# Substitutions in a minibinder against a FeoA-like protein

An arginine on a strand of the target stood out in this site, engaging the binder through both its side chain and its backbone. The target was a ferrous iron transporter FeoA-like domain-containing protein from Vallitalea, and the binder was a 92-residue minibinder. Nothing here was measured: the structures were predicted, and every outcome was inferred from them.

Target sequence: MTLDEGKNKEIFIVDDIKQNKKMKKRLQDMGLTKGTSIKILSNNTGGSFILNIRGSRVVIGKTVAEKIYVQPSKHKVFNLNAVGNAC

Starting binder: SNPSEEEEEAKVNILLESFNNLLAKNGIKIPDDGEEGSKDDRIMSKVLHRVVKVRSVKEMLRETLRLAKKYPLSKKNRSIMKEFIKMVKKMQ

Predicted structure:
């Protein structure tokens, strides 16, 4: 599934990013790497996506979210003493 | 983290969700890379990218007030910022 299909408060694992090389690098620099856990903090129908990635908050648009392939996580506790306390 | 930090984080997340919804309600679309956007869209994108970094409601209020003075706001964007500031103050 793609990240834009996810609901608020849901946790996902990144599978792949289907973007050009430049955009893919920027997303990976933000922490969107294969196997990384992400949480949707806010998703609205034509607005932006606010994500938590390792405790850091990141903003992306819908077009970018449509190209991030994810799997649902079974874990309900995202912030397991995450690095994000250092943001 | 301790429970007090978790409670503060939750408050910040609620306010960010409210802000994101307010932006969408007013037709603001955060541009992705390479996308044109209206001047309103680009300014509110800069605001949102800064505001998501705060760690407390107090910091959120301070940063939001600072950004509202920093950028040339249209009537629409000024209204959005005033509404959001009200939300943040109620959460304090």
């Amino acid at each position: 599934m793609t990240l834009d299909e996810g609901k608020n408060k849901e946790i996902f694992i990144v599978d792949d990013i289907k973007q050009n090389k430049k955009m893919k690098k920027r997303l990976q620099d933000m922490g969107l790497t294969k196997g990384t856990s992400i949480k949707i903090l806010s998703n609205n129908t034509g607005g932006s996506f606010i994500l938590n990635i390792r405790g850091s908050r990141v903003v992306i648009g819908k077009t970018v979210a449509e190209k991030i392939y994810v799997q649902p996580s079974k874990h309900k506790v995202f912030n397991l003493n995450a690095v994000g306390n250092a943001c | 983290s301790n429970p007090s930090e978790e409670e503060e984080e939750a408050k910040v997340n609620i306010l960010l969700e409210s802000f994101n919804n307010l932006l969408a309600k007013n037709g603001i679309k955060i541009p992705d890379d390479g996308e044109e956007g209206s001047k309103d869209d680009r300014i509110m994108s800069k605001v949102l990218h800064r505001v998501v970094k705060v760690r407390s409601v107090k910091e959120m209020l301070r940063e939001t007030l600072r950004l509202a003075k920093k950028y040339p706001l249209s009537k629409k964007n000024r209204s959005i910022m005033k509404e959001f500031i009200k939300m943040v103050k109620k959460m304090q």

That arginine, target Arg57, met Glu9, Val12, Asn13 and Leu16 from the binder's first helix, along with binder residues 52 to 54. Further along the first helix, Asn20 hydrogen-bonded to target Ser42, Asn44 and Ser48. The second helix covered target Ile50 and Val59, while a binder loop carrying Asp32 and Asp33 reached the target's helices.

Each candidate was made from, and compared with, the reference, meaning the best design up to that point.

## Candidate 1: Glu9Gln, Asn20Gln, Val54Ser

Together, Glu9Gln, Asn20Gln and Val54Ser gave a predicted loss. Binder Gln9 made a neutral hydrogen bond to target Arg57 in place of a salt bridge. The longer Gln20 still reached target Ser42 and Ser48 but no longer bonded to Asn44, while Ser54 preserved the backbone bond to Arg57. Either of the first two changes could have been responsible.

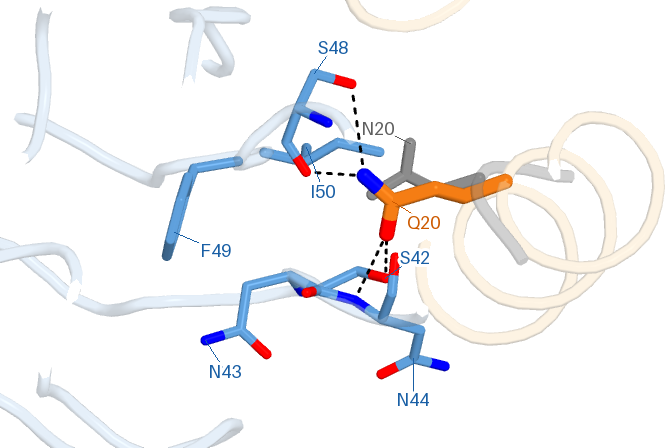
Asn20Gln beside target Ser42, Asn44 and Ser48, with the old side chain gray, the new one orange and target residues blue. Throughout, dashed lines are the polar contacts of just the one model drawn; the description keeps to bonds found in a majority of the models.

## Candidate 2: Ser1Tyr, Asp33Tyr, Leu48Tyr

A large predicted loss followed Ser1Tyr, Asp33Tyr and Leu48Tyr. In the binder loop, Tyr33 stayed against target Met23 but gave up aspartate's salt bridge to Arg26. On the second helix, Tyr48 touched target Ile50 as well as Val59, so added contact did not guarantee improvement. Position 1 had no lasting contact in either form.

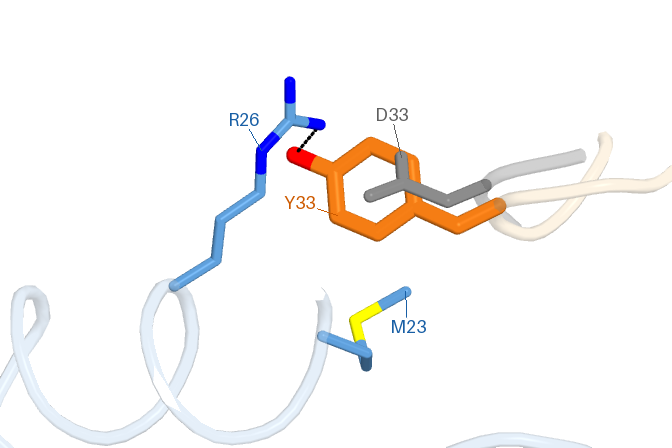
Asp33Tyr beside target Met23 and Arg26.

## Candidate 3: Val52Trp

Val52Trp alone produced a large predicted loss. On the second helix, valine had nestled against target Ile50, Arg57 and Val59, with its backbone bonded to Arg57. With tryptophan, the binder could not be placed reliably, suggesting that the indole ring was too big for this space.

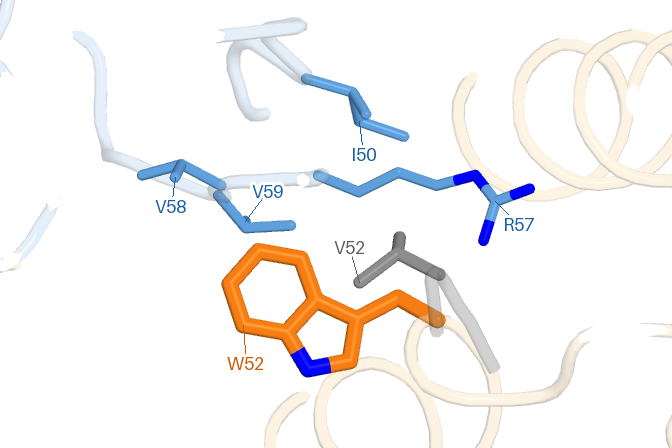
Val52Trp with target Ile50, Arg57 and Val59.

## Candidate 4: Ser1Asp, Leu16Lys, Asp33Tyr

Combining Ser1Asp, Leu16Lys and Asp33Tyr led to a large predicted loss, and the binding geometry became uncertain. Binder Leu16 had rested on target Arg57, so lysine may have brought like charges together. The salt bridge from Asp33 to target Arg26 was also removed, which left the cause unresolved.

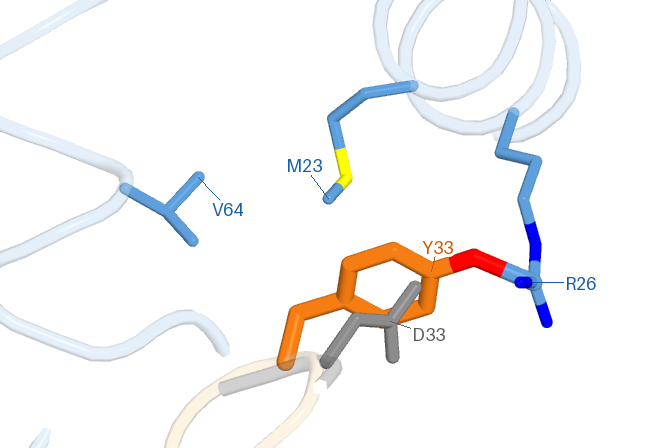
Asp33Tyr with target Met23, Arg26 and Val64.

## Candidate 5: Ser1Asp, Asn20Ser, Asp33Tyr

For Ser1Asp, Asn20Ser and Asp33Tyr, the predicted loss was large. The short Ser20 bonded to target Ser42 and Thr45 but lacked asparagine's links to Asn44, Ser48 and Ile50. Binder Tyr33 lay against target Met23 and Arg26 without a salt bridge. Both sites may have contributed.

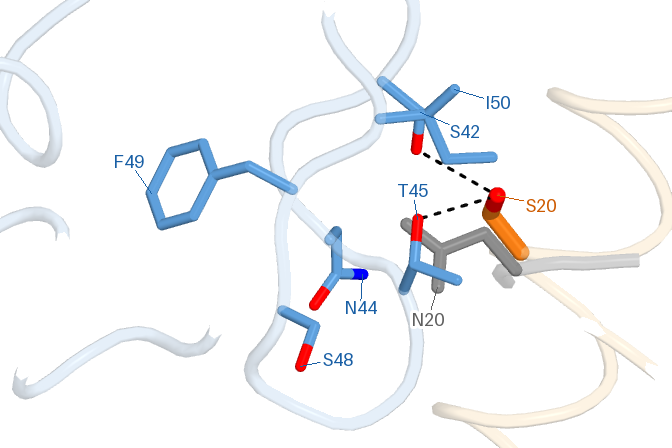
Asn20Ser among target Ser42, Asn44, Thr45 and Ser48.

## Candidate 6: Ser1Asn, Glu9Asp, Leu16Lys

Ser1Asn, Glu9Asp and Leu16Lys brought a large predicted loss, with no dependable model of the complex. Binder Glu9 and Leu16 had both engaged target Arg57. Shortening the acid while adding a nearby positive charge plausibly made the helix less hospitable to that arginine.

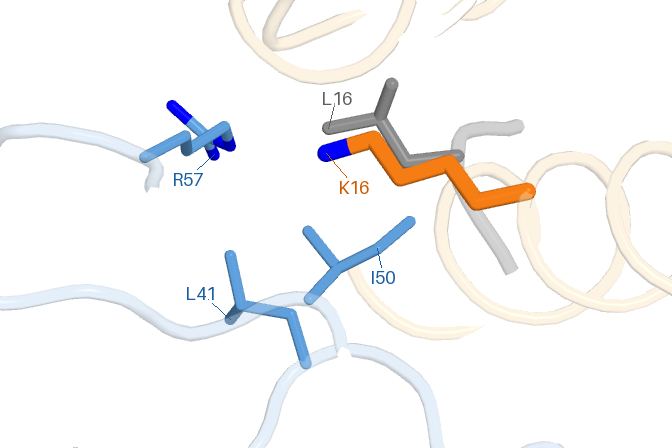
Leu16Lys near target Leu41, Ile50 and Arg57.

## Candidate 7: Asn20His

The single substitution Asn20His yielded a predicted gain and became the reference. Histidine retained hydrogen bonds to target Ser42, Asn44 and Ser48, and extended the packing beyond Ser42 and Ile50 to Asn43, Asn44, Ser48 and Phe49. Its flat ring can donate and accept hydrogen bonds, so it probably filled this largely polar patch better while doing much of asparagine's job.

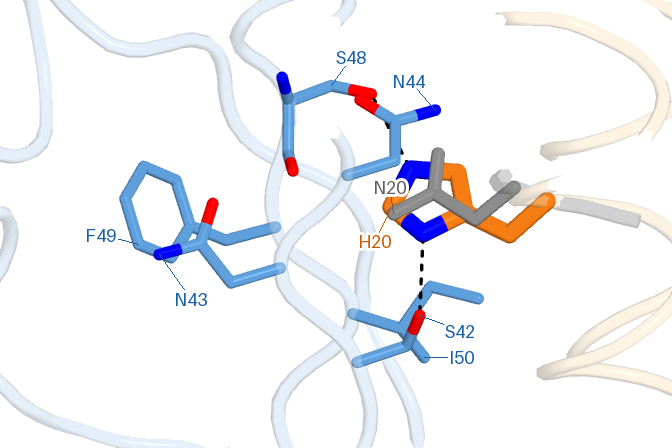
Asn20His among target Ser42 to Asn44 and Ser48 to Ile50.

## Candidate 8: Glu9Ser

Glu9Ser left the prediction essentially unchanged and was not kept. The salt bridge to target Arg57 gave way to hydrogen bonds from serine's side chain and backbone. A negative charge at this position therefore appeared dispensable.

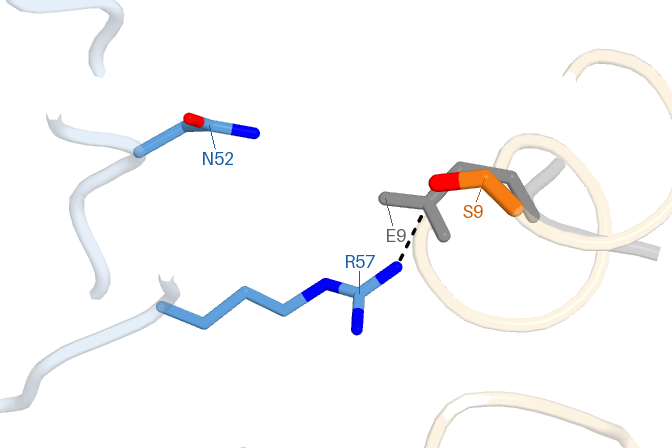
Glu9Ser beside target Asn52 and Arg57.

## Candidate 9: Val12Phe, Leu48Tyr, Lys53Trp

With Val12Phe, Leu48Tyr and Lys53Trp came a large predicted loss. Binder Val12 had touched target Arg57, Lys53 had bonded to that arginine's backbone, and Leu48 had covered target Val59. No trustworthy arrangement emerged for the new sequence, perhaps because the aromatic rings crowded a closely fitted surface.

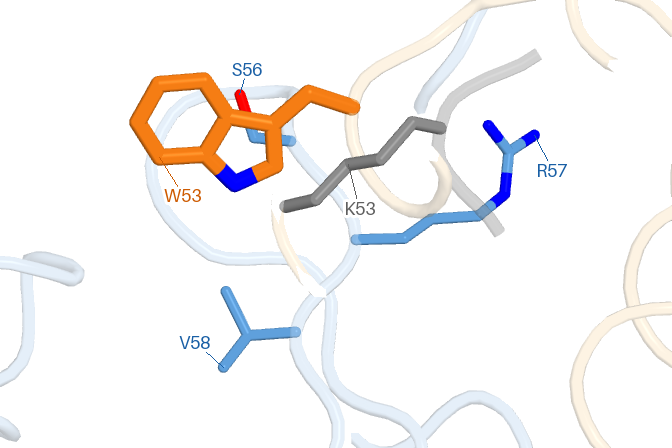
Lys53Trp near target Ser56, Arg57 and Val58.

## Candidate 10: Ala10Glu, Asn13Asp, His20Asn

Ala10Glu, Asn13Asp and His20Asn amounted to a predicted loss. Binder Asp13 formed a salt bridge to target Arg57 and touched Leu41, while Glu10 found no stable partner. Returning to Asn20 surrendered the ring's broader packing, including on target Asn43 and Phe49. Given candidate 7, that reversal was the likeliest cause.

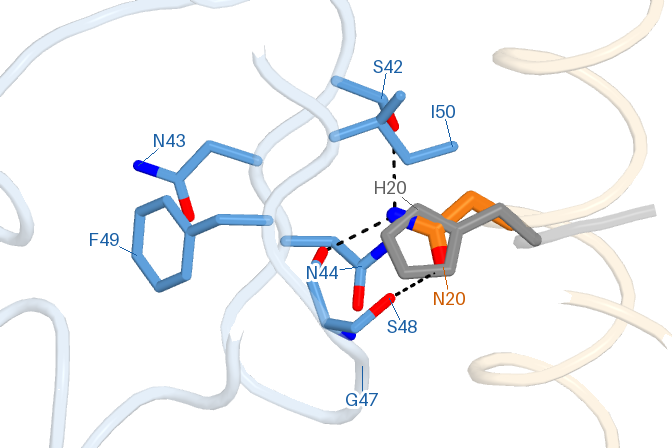
His20Asn among target Ser42 to Asn44 and Gly47 to Ile50.

## Candidate 11: Asn13Gln, Leu16Ala, Ala24Val

Introducing Asn13Gln, Leu16Ala and Ala24Val caused a large predicted loss, and the binder moved on the target. Position 13 left target Arg57 for Met23, Val64 and the backbone of Val59 and Gly61. Binder Ala16 only grazed target Val59, and Val24 lacked alanine's contact with target Asn44. Removing leucine's support of Arg57 may have helped the helix slip.

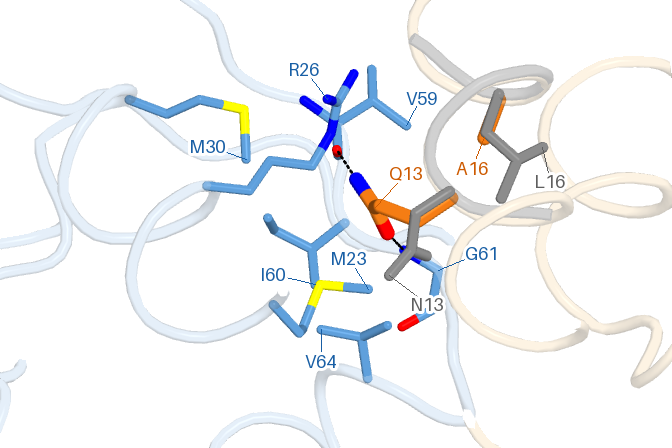
Asn13Gln and Leu16Ala near target Met23, Val59, Gly61 and Val64, with the old binder superimposed on the new pose.

## Candidate 12: His49Tyr

His49Tyr came out about level with the reference, which stayed in place. Either ring rested on target Val59 from the second helix, so the two seemed to supply similar packing.

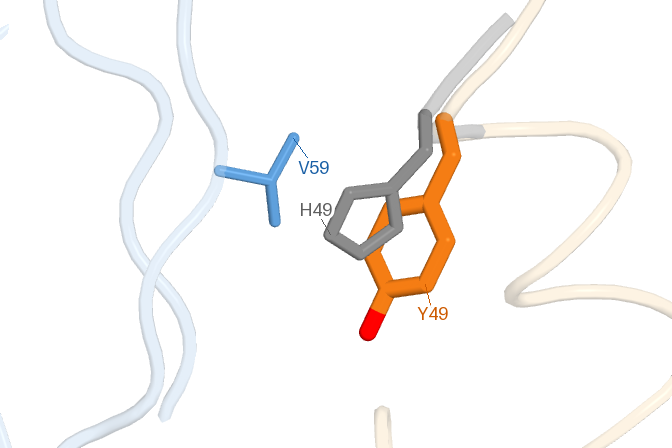
His49Tyr beside target Val59.

## Candidate 13: Val54Met

Neither a predicted gain nor a loss resulted from Val54Met, and valine was retained. This loop position bonded to target Arg57 through its backbone in both cases, which probably explained the tolerance for a longer side chain.

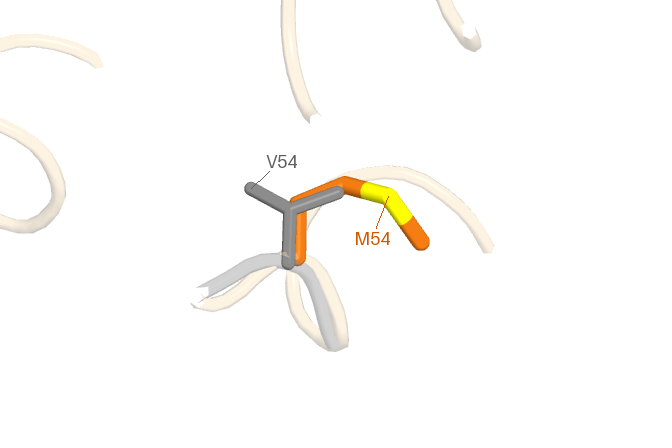
Val54Met, with no target residue near enough to be drawn.

## Candidate 14: Ser18Arg, Ala24Gly, Asp33Pro

Ser18Arg, Ala24Gly and Asp33Pro delivered a predicted gain, and all three entered the reference. Binder Gly24 exchanged packing on target Asn44 for a backbone hydrogen bond to Thr45, while position 18 remained without a lasting contact. Pro33 lay against target Met23 and Arg26, giving up the salt bridge. Its neighbor Asp32 gained bonds to the backbone of target Gly61 and Val64, while losing those to the Lys62 backbone and Thr63 side chain.

Proline restricts backbone motion and may have settled the loop, although no substitution was isolated. The result also suggested that the missing salt bridge alone did not explain the losses with Tyr33.

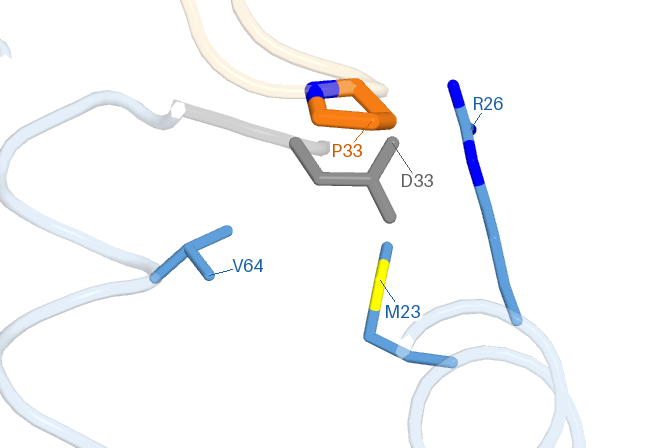
Asp33Pro with target Met23, Arg26 and Val64.

## Candidate 15: Ile28Gln, Glu35Ser, Lys53Tyr

The loop substitutions Ile28Gln, Glu35Ser and Lys53Tyr registered a predicted loss. Binder Gln28 lost a marginal contact with target Gly46, and the shorter Ser35 dropped the hydrogen bond to target Thr63. Tyr53 merely brushed target Arg57, whose backbone lysine had bonded. The missing polar links offered a plausible explanation.

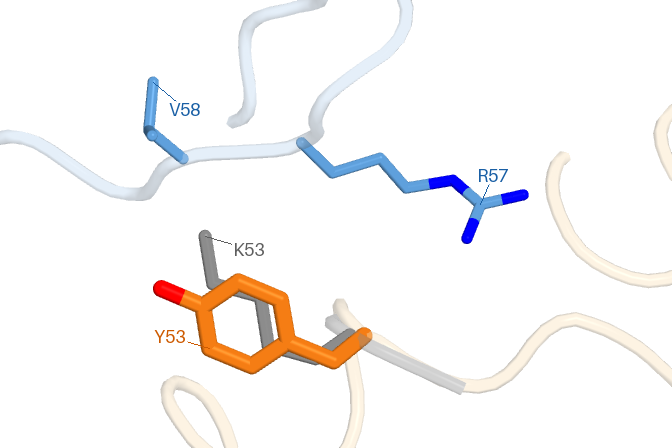
Lys53Tyr beside target Arg57 and Val58.

## Candidate 16: Asp32Tyr

On its own, Asp32Tyr gave a predicted loss. Aspartate had bonded to the backbone of target Gly61, Thr63 and Val64, at the start of a helix, where exposed amide groups suit a small, negatively charged side chain. Tyrosine only leaned on Thr63, and neighboring loop contacts also disappeared. The loop had probably lost an anchor that capped the target helix.

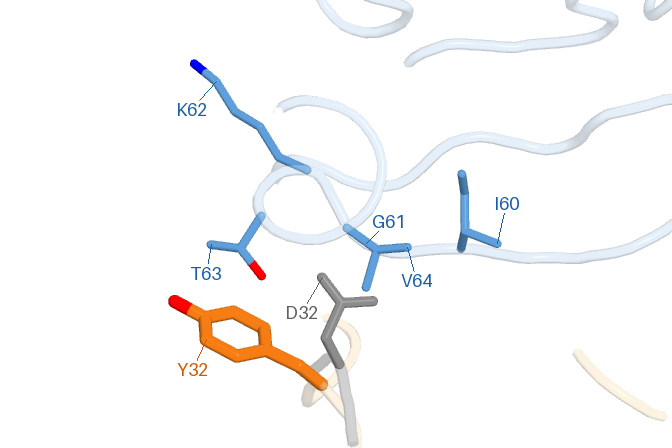
Asp32Tyr beside target Ile60 to Val64.

## Candidate 17: Glu9Tyr, Lys25Arg, Arg55Met

The outcome of Glu9Tyr, Lys25Arg and Arg55Met was a predicted loss. Binder Tyr9 replaced the salt bridge with packing on target Arg57 and hydrogen bonds to target Asn52 and the Gly55 backbone. Binder Arg25 lost a faint contact with target Thr45, and binder Met55 skimmed Arg57. Since serine had been tolerated at position 9, these contacts did not clearly explain the result.

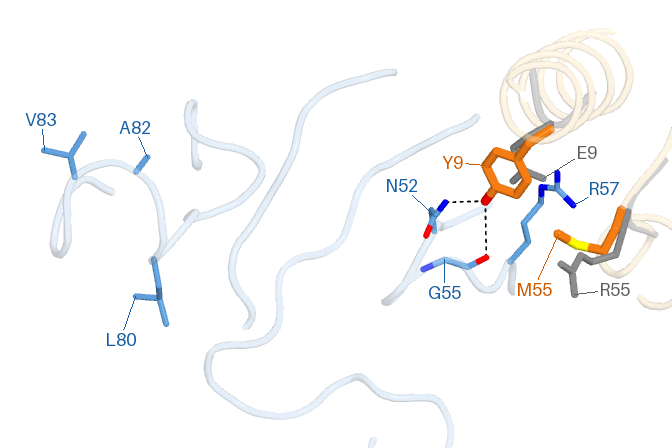
Glu9Tyr and Arg55Met near target Asn52, Gly55 and Arg57.

## The resulting design

Candidate 14 was the best overall, a predicted gain over the start with a confidently modelled interface. It carried Ser18Arg, Asn20His, Ala24Gly and Asp33Pro.

Final binder: SNPSEEEEEAKVNILLERFHNLLGKNGIKIPDPGEEGSKDDRIMSKVLHRVVKVRSVKEMLRETLRLAKKYPLSKKNRSIMKEFIKMVKKMQ

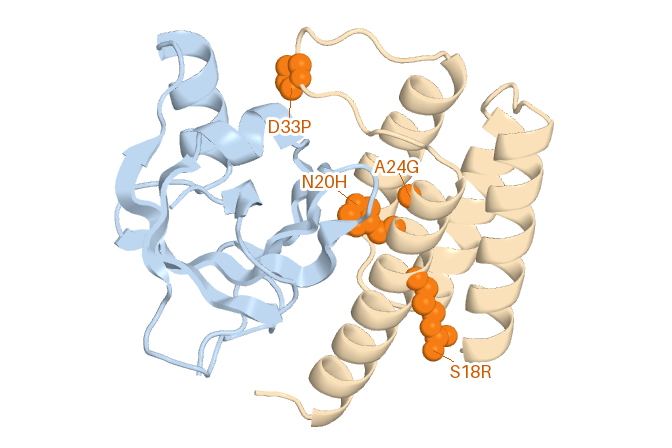
The whole final complex, with the target pale blue, the binder pale orange and side chains that differ from the start as orange spheres.

## What this target wanted from a binder

The predictions favored histidine at binder position 20, combining hydrogen bonds with ring packing around target Ser42, Asn44 and Ser48. They also favored aspartate at 32, facing the backbone at the start of a target helix, and compact valine at 52, against target Ile50, Arg57 and Val59. Single substitutions supported each of these preferences.

Evidence from combined substitutions was less direct. It pointed to leucine at binder position 16 against target Arg57, hydrogen-bonding side chains with reach at 35 and 53, and Gly24 and Pro33 in company with Arg18. Serine at 9, tyrosine at 49 and methionine at 54 were tolerated.

The predictions argued against tryptophan at 52 and tyrosine at 32. With less certainty, they also disfavored lysine or alanine at 16, glutamine or serine at 20, and bulky aromatic side chains at 33, 48 and 53.